Client: The target is a bacterial nitrate reductase molybdenum cofactor assembly chaperone.

Target sequence: MMIATATVLDHLAALITYPGEKYLERLRDSWVALAREYPAAAETLQPFIEYSAKLDVAELEEAYTRTFDINPVCCLEVGWQLFGEEYERGAFLVKMRQALRENGLSESTELPDHLCHILPLLGRLDTAGAGPLVTACVLPAIDKMIAGFTDAKNPFECVLKTIRSVLRERYAATSGGNSVE

Starting minibinder sequence: MRRELRREIRKLVEEILELASEEELEEFRDILEEFERFEEAEERGEGGSFTLSDIVRLYRAVKHFFRRVRR

Modelled complex:
């Protein structure tokens, strides 16, 4: 009976999901949710919110495709960033597909190692399950995605920096249990 | 970006045709027909009938189908 409420990780996934007709509404919702829990990250995202508000859906689709889909350097697939065409990516894909299934998450048109799947998955895992995945795989992959941005004017760079900052904050303090900061 | 997208679409369609089952090829038929119309328009210099947005959407449809075939 209860409607499931999106987690902050679901909102982060919406930022890098292919932009459809409702993308701008989803961005606004995601910014609001982010601002409540991660205000510094919401500030980091603000330039992208301003940029995207000036574009129509077709322009957003073209920008997204140019940035991520036809550019293997900035590809949003964690396994690609870590392993490229190596056999290990296939193993990683199998593991992520299984983890999505075990956590009741549907696989979309994107592969199971795409951030649009990995981020919601992190929100379903407890800290013991999520921490190693974030530290060993997701953050290193995002660092490589960000390093691929050679044009300082591409607004999707700040989206990835926003995601990185939330993941760093959310999972960096989990080993001690309490913040000493 | 138009020329690069055309190249990527063609590559993926070729792979789908090599890998897909008969059942999957039936599901792919409408996308393949749209691709063929796009290719014909490009070869005849009628590329203006497909906007860049149309090509992006065709690319996404082909990519999505390819990934289901490879799952």

Consultant: All the structures and binding effects discussed here are computed predictions, and none is a measurement.

Client: The first trial changes the binder by V56Y. What happens?

Consultant: Predicted binding is reduced, so the starting design remains the parent sequence. Val56, in the binder's third helix, rests against the target's Glu61 and Glu62. With tyrosine, the binder cannot be placed reliably. The ring may be too bulky for a spot so close to the target helix.

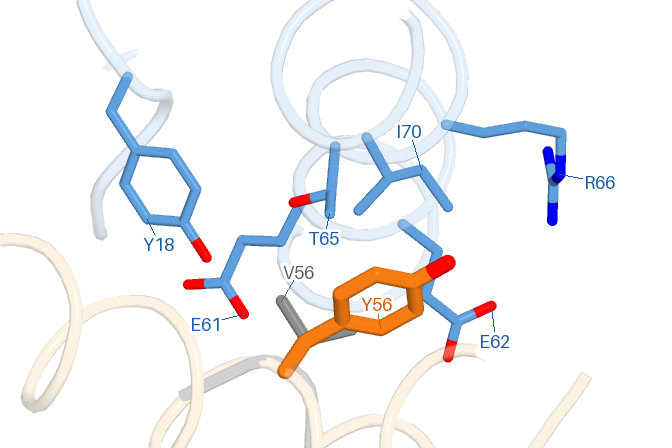
V56Y overlaid on the earlier pose, with the old side chain gray, the new one orange and target residues, including Glu61 and Glu62, blue. Dashes in these pictures mark polar contacts in a single prediction; the description keeps to bonds found in a majority of the models.

Client: What about M1F+A61D?

Consultant: The pair is predicted to bind better, and both changes enter the parent sequence. In the binder's opening loop, Phe1 covers the same target residues as methionine: Glu62, Thr65, Arg66 and Ile70. Binder Glu8 also gains contact with Ile70. Position 61, in the third helix, makes no lasting target contact before or after. The ring may fill its patch better, but neither change can be credited alone.

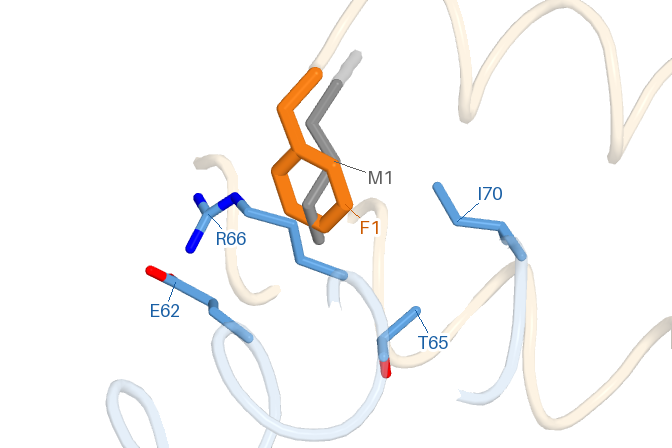
M1F beside target Glu62, Thr65, Arg66 and Ile70.

Client: How does R67N fare?

Consultant: It is predicted to be advantageous and is carried forward. Arg67, in the binder's third helix, forms salt bridges with target Glu77 and Glu110 and touches Leu111. Asparagine gives up the bridges, keeps the Leu111 contact and hydrogen-bonds to the backbone of target Thr109. A short side chain gripping the backbone may be worth more than flexible charge pairs that compete with water.

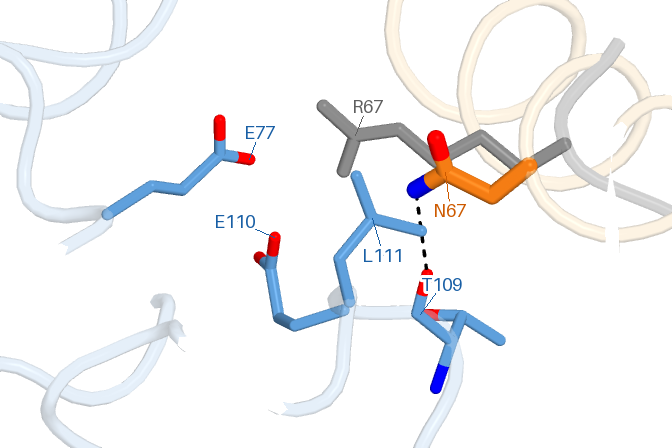
R67N with target Glu77, Thr109, Glu110 and Leu111.

Client: And R60K?

Consultant: This variant is predicted to bind worse, so arginine stays. At this third-helix position, both side chains lie against target Tyr18 and form salt bridges with Asp69 and Glu110. However, binder His64 loses its hydrogen bond to target Thr109. Arginine's broad, flat tip may set the local geometry in a way that charge alone cannot.

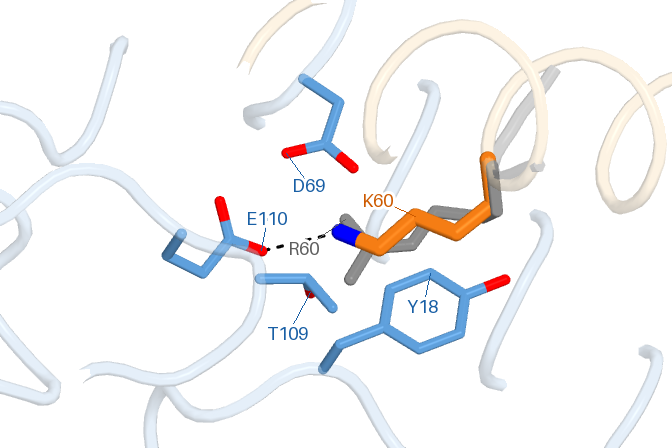
R60K among target Tyr18, Asp69, Thr109 and Glu110.

Client: What comes of F1Y+K63M?

Consultant: Predicted binding is greatly reduced, and neither change is kept. In the parent sequence, Phe1 sits on target Thr65, Arg66 and Ile70, while third-helix Lys63 pairs with target Asp69 and Glu110. The variant has no dependable modelled position. Adding a hydroxyl to the ring, removing the positive charge, or both could be responsible.

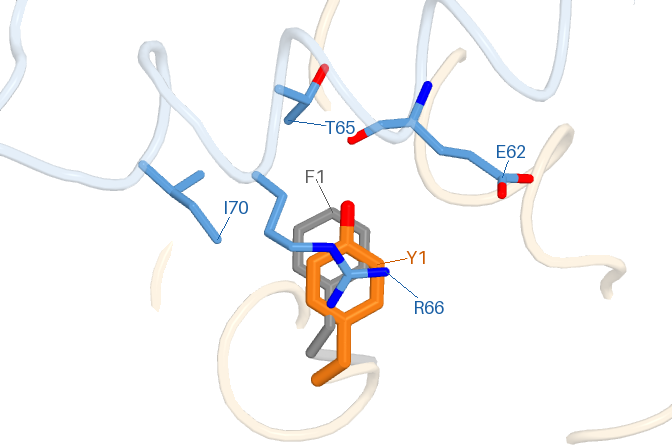
F1Y overlaid on the earlier pose, near target Glu62, Thr65, Arg66 and Ile70.

Client: What does R60V+N67I do?

Consultant: It is predicted to be very damaging and is dropped. No trustworthy arrangement of the complex emerges. Valine cannot reproduce binder Arg60's salt bridges to target Asp69 and Glu110, and isoleucine's side chain cannot replace binder Asn67's hydrogen bond to target Thr109. Losing these polar links is a plausible cause, though their shares cannot be separated.

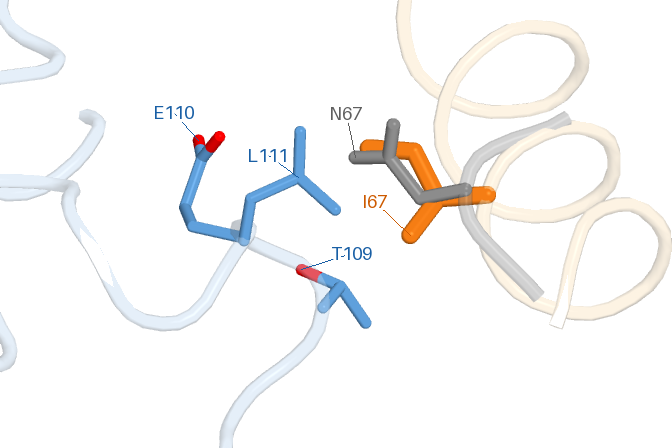
N67I with target Thr109, Glu110 and Leu111.

Client: How about L52P?

Consultant: It is predicted to bind worse than the parent sequence. Leu52, early in the binder's third helix, leans on target Glu62, whereas proline only grazes it. The thinner contact may explain the loss, as may proline's constraint on the backbone. Leucine stays.

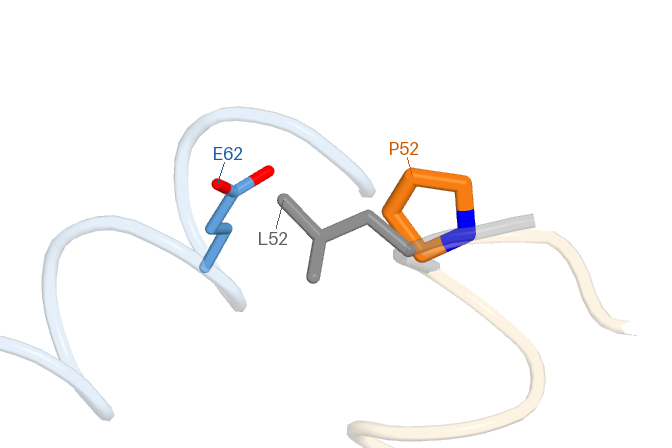
L52P next to target Glu62.

Client: What is the outcome for F1R?

Consultant: Predicted binding is sharply reduced, so Phe1 remains. Its ring lies across target Thr65, Arg66 and Ile70, and the replacement brings a positive charge close to that same Arg66. Repulsion is the likely problem: although much of this target surface is acidic, this particular patch includes a basic residue.

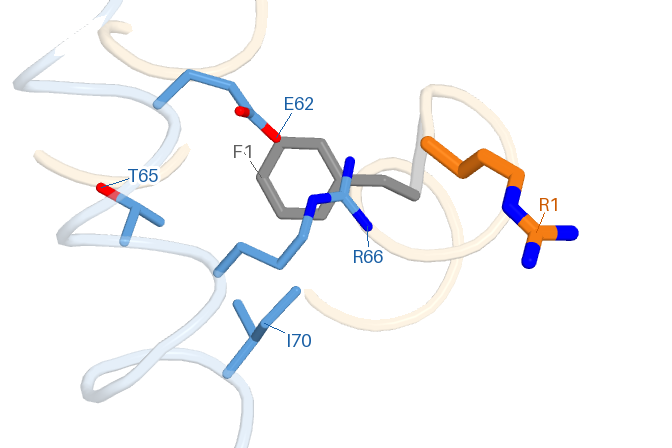
F1R facing target Glu62, Thr65, Arg66 and Ile70.

Client: And the trial with L5A?

Consultant: That variant is predicted to bind far worse and is set aside. Leu5, in the binder's first helix, only brushes target Thr65 and Ile70. Alanine still brushes Ile70, but binder Glu8 loses its contact there. Such small differences hardly explain so large an effect. Leucine might help hold the binder's own helices in position.

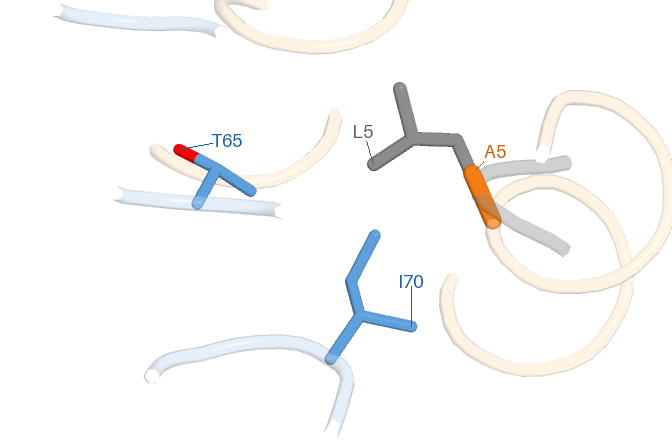
L5A near target Thr65 and Ile70.

Client: What happens with V56K?

Consultant: The change is predicted to be severely damaging, and valine is retained. Binder Val56 nestles against target Glu61 and Glu62, while the lysine variant finds no convincing placement. Those glutamates might seem natural partners for a positive charge, but this result and the tyrosine one suggest that a compact fit matters more.

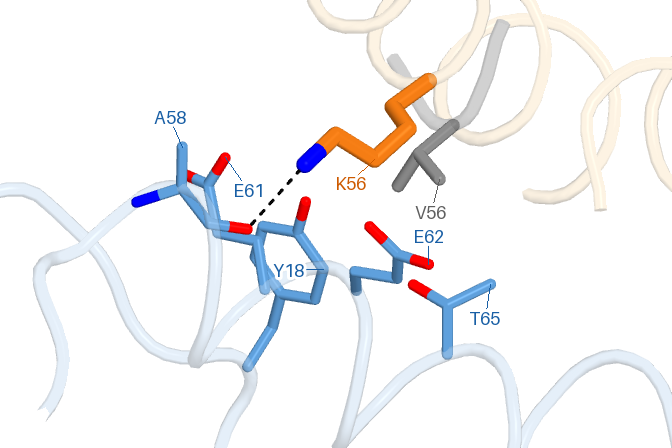
V56K with target Tyr18, Ala58, Glu61, Glu62 and Thr65.

Client: How does E8I compare?

Consultant: Predicted binding is reduced, so Glu8 stays in the binder's first helix. Either side chain touches target Ile70, and in the variant binder Glu4 reaches Ile70 too. The contacts do not account for the loss, but they show that giving a hydrophobic residue a hydrophobic neighbour need not help.

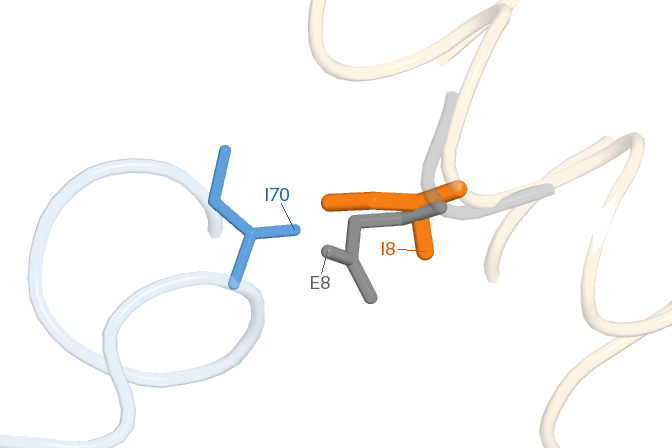
E8I beside target Ile70.

Client: What about H64I?

Consultant: Predicted binding is improved, and Ile64 joins the parent sequence. Histidine at this third-helix position both touches and hydrogen-bonds to target Thr109. Isoleucine keeps the contact without the bond, and binder Arg57 now settles against target Glu61. A branched, nonpolar side chain may suit threonine's methyl group well enough to outweigh the lost bond.

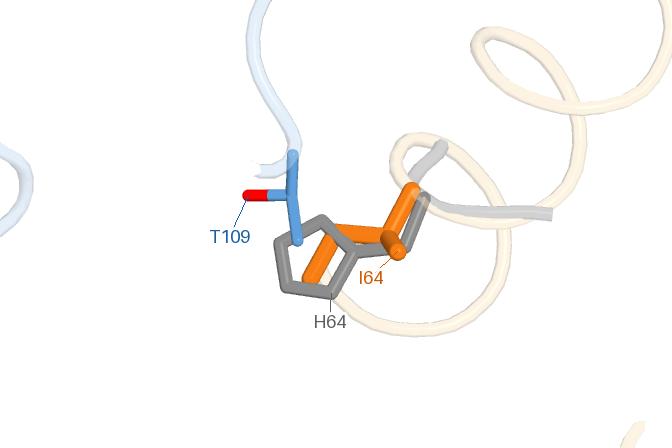
H64I next to target Thr109.

Client: Where does R60Q come out?

Consultant: It is predicted to bind worse and is not adopted. Glutamine still lies against target Tyr18, but hydrogen bonds to Thr65 and Asp69 replace arginine's salt bridges to Asp69 and Glu110. Binder Arg57 also loses its close packing with target Glu61. Taken with the lysine variant, this suggests that position 60 needs both arginine's charge and its shape.

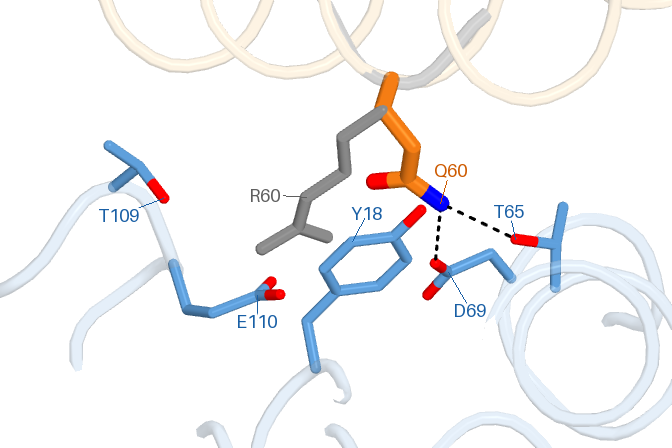
R60Q among target Tyr18, Thr65, Asp69, Thr109 and Glu110.

Client: What is the effect of E8K+K63E?

Consultant: Together they are predicted to be highly damaging, and the parent sequence stands. Binder position 8 touches target Ile70 either way. At position 63, lysine's salt bridges to target Asp69 and Glu110 give way to a negative charge close to Asp69. That repulsion is the more evident suspect, though a cost from E8K cannot be excluded. A new contact between binder Val56 and target Thr65 does not compensate.

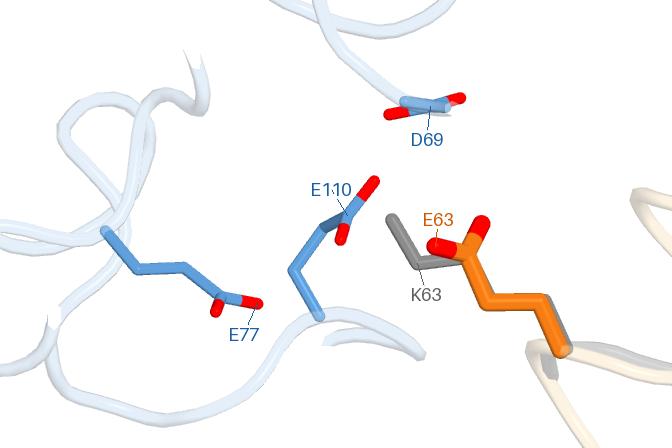
K63E facing target Asp69, Glu77 and Glu110.

Client: And K63Y?

Consultant: This one is predicted to bind much worse, so lysine is kept. Binder Lys63 lies along target Asp69 and pairs with both it and Glu110. With tyrosine, the binder's placement becomes uncertain. This trial isolates position 63, and it fits the paired trials with methionine and glutamate in suggesting that the acidic cluster needs a positive partner.

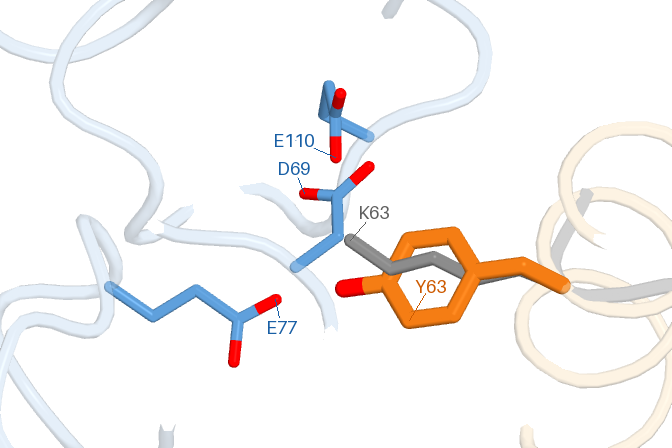
K63Y overlaid on the earlier pose, near target Asp69, Glu77 and Glu110.

Client: How does V56T do?

Consultant: It is predicted to be tolerated, with binding essentially unchanged, and the parent sequence keeps valine. Threonine preserves the contacts with target Glu61 and Glu62 and adds Thr65, while binder Ser53 gains a backbone hydrogen bond to Glu62. These additions bring no clear benefit. Threonine is nearly valine's size and shape, which probably explains why it fits.

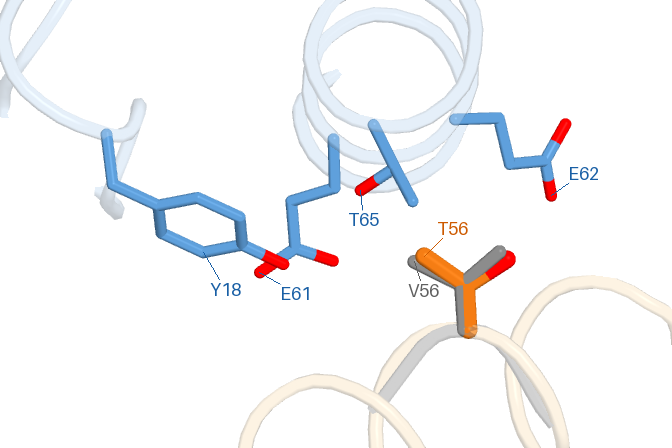
V56T with target Tyr18, Glu61, Glu62 and Thr65.

Client: What about V56I+R60Q?

Consultant: Predicted binding is heavily reduced, and the pair is discarded. Binder Ile56 touches target Glu62 but loses valine's contact with Glu61. Binder Gln60 keeps target Tyr18 and hydrogen-bonds to Asp69, without arginine's salt bridges. Binder Arg57 also loses its packing and salt bridge with Glu61, and binder Arg71 its hydrogen bond to the backbone of target Ser108. Since R60Q alone costs less, isoleucine seems to add harm in this combination, perhaps through its extra bulk.

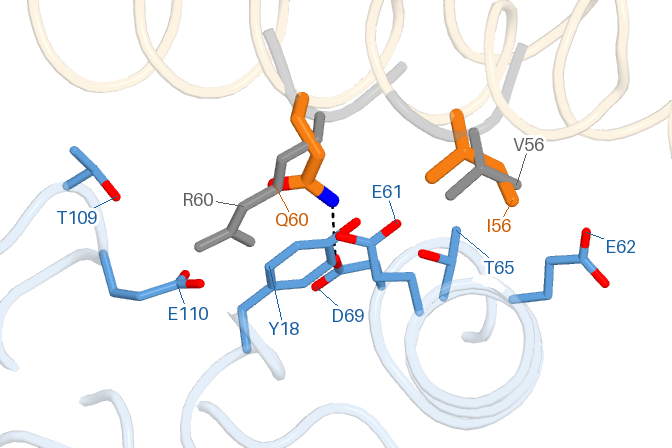
V56I+R60Q with target residues including Tyr18, Glu61, Glu62, Asp69 and Glu110.

Client: Which design is best overall?

Consultant: The one carrying M1F+A61D+H64I+N67, more exactly written as the changes M1F+A61D+H64I+R67N. It is predicted to bind far better than the starting design, and its interface is modelled with confidence.

Final sequence: FRRELRREIRKLVEEILELASEEELEEFRDILEEFERFEEAEERGEGGSFTLSDIVRLYRDVKIFFNRVRR

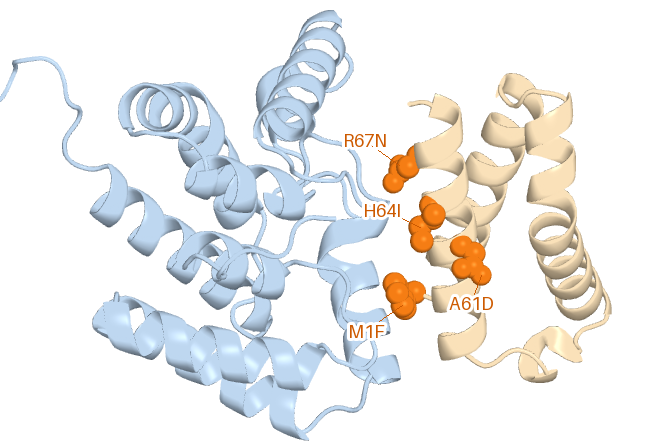
The whole final complex, with the target pale blue, the binder pale orange and side chains that differ from the start as orange spheres.

Client: So what does this target want from a binder?

Consultant: The predictions favor a third helix that presents Arg60 and Lys63 to target Asp69 and Glu110. On the same helix, they favor leucine at 52, compact valine or threonine at 56, nonpolar isoleucine at 64 against target Thr109, and asparagine at 67 to reach that residue's backbone. Binder Arg57 pairs with target Glu61, and binder Tyr59 covers target Thr65, Asp69 and Ile70, though neither is varied in these trials.

Near the binder's beginning, they favor keeping Leu5 and Glu8, with phenylalanine at position 1 over the patch around target Ile70, although its gain is seen only together with Asp61.

They argue against larger side chains at 56, proline at 52, trimming Leu5 to alanine and replacing Arg60 or Lys63. They also disfavor a positive charge beside target Arg66 or a negative one beside target Asp69.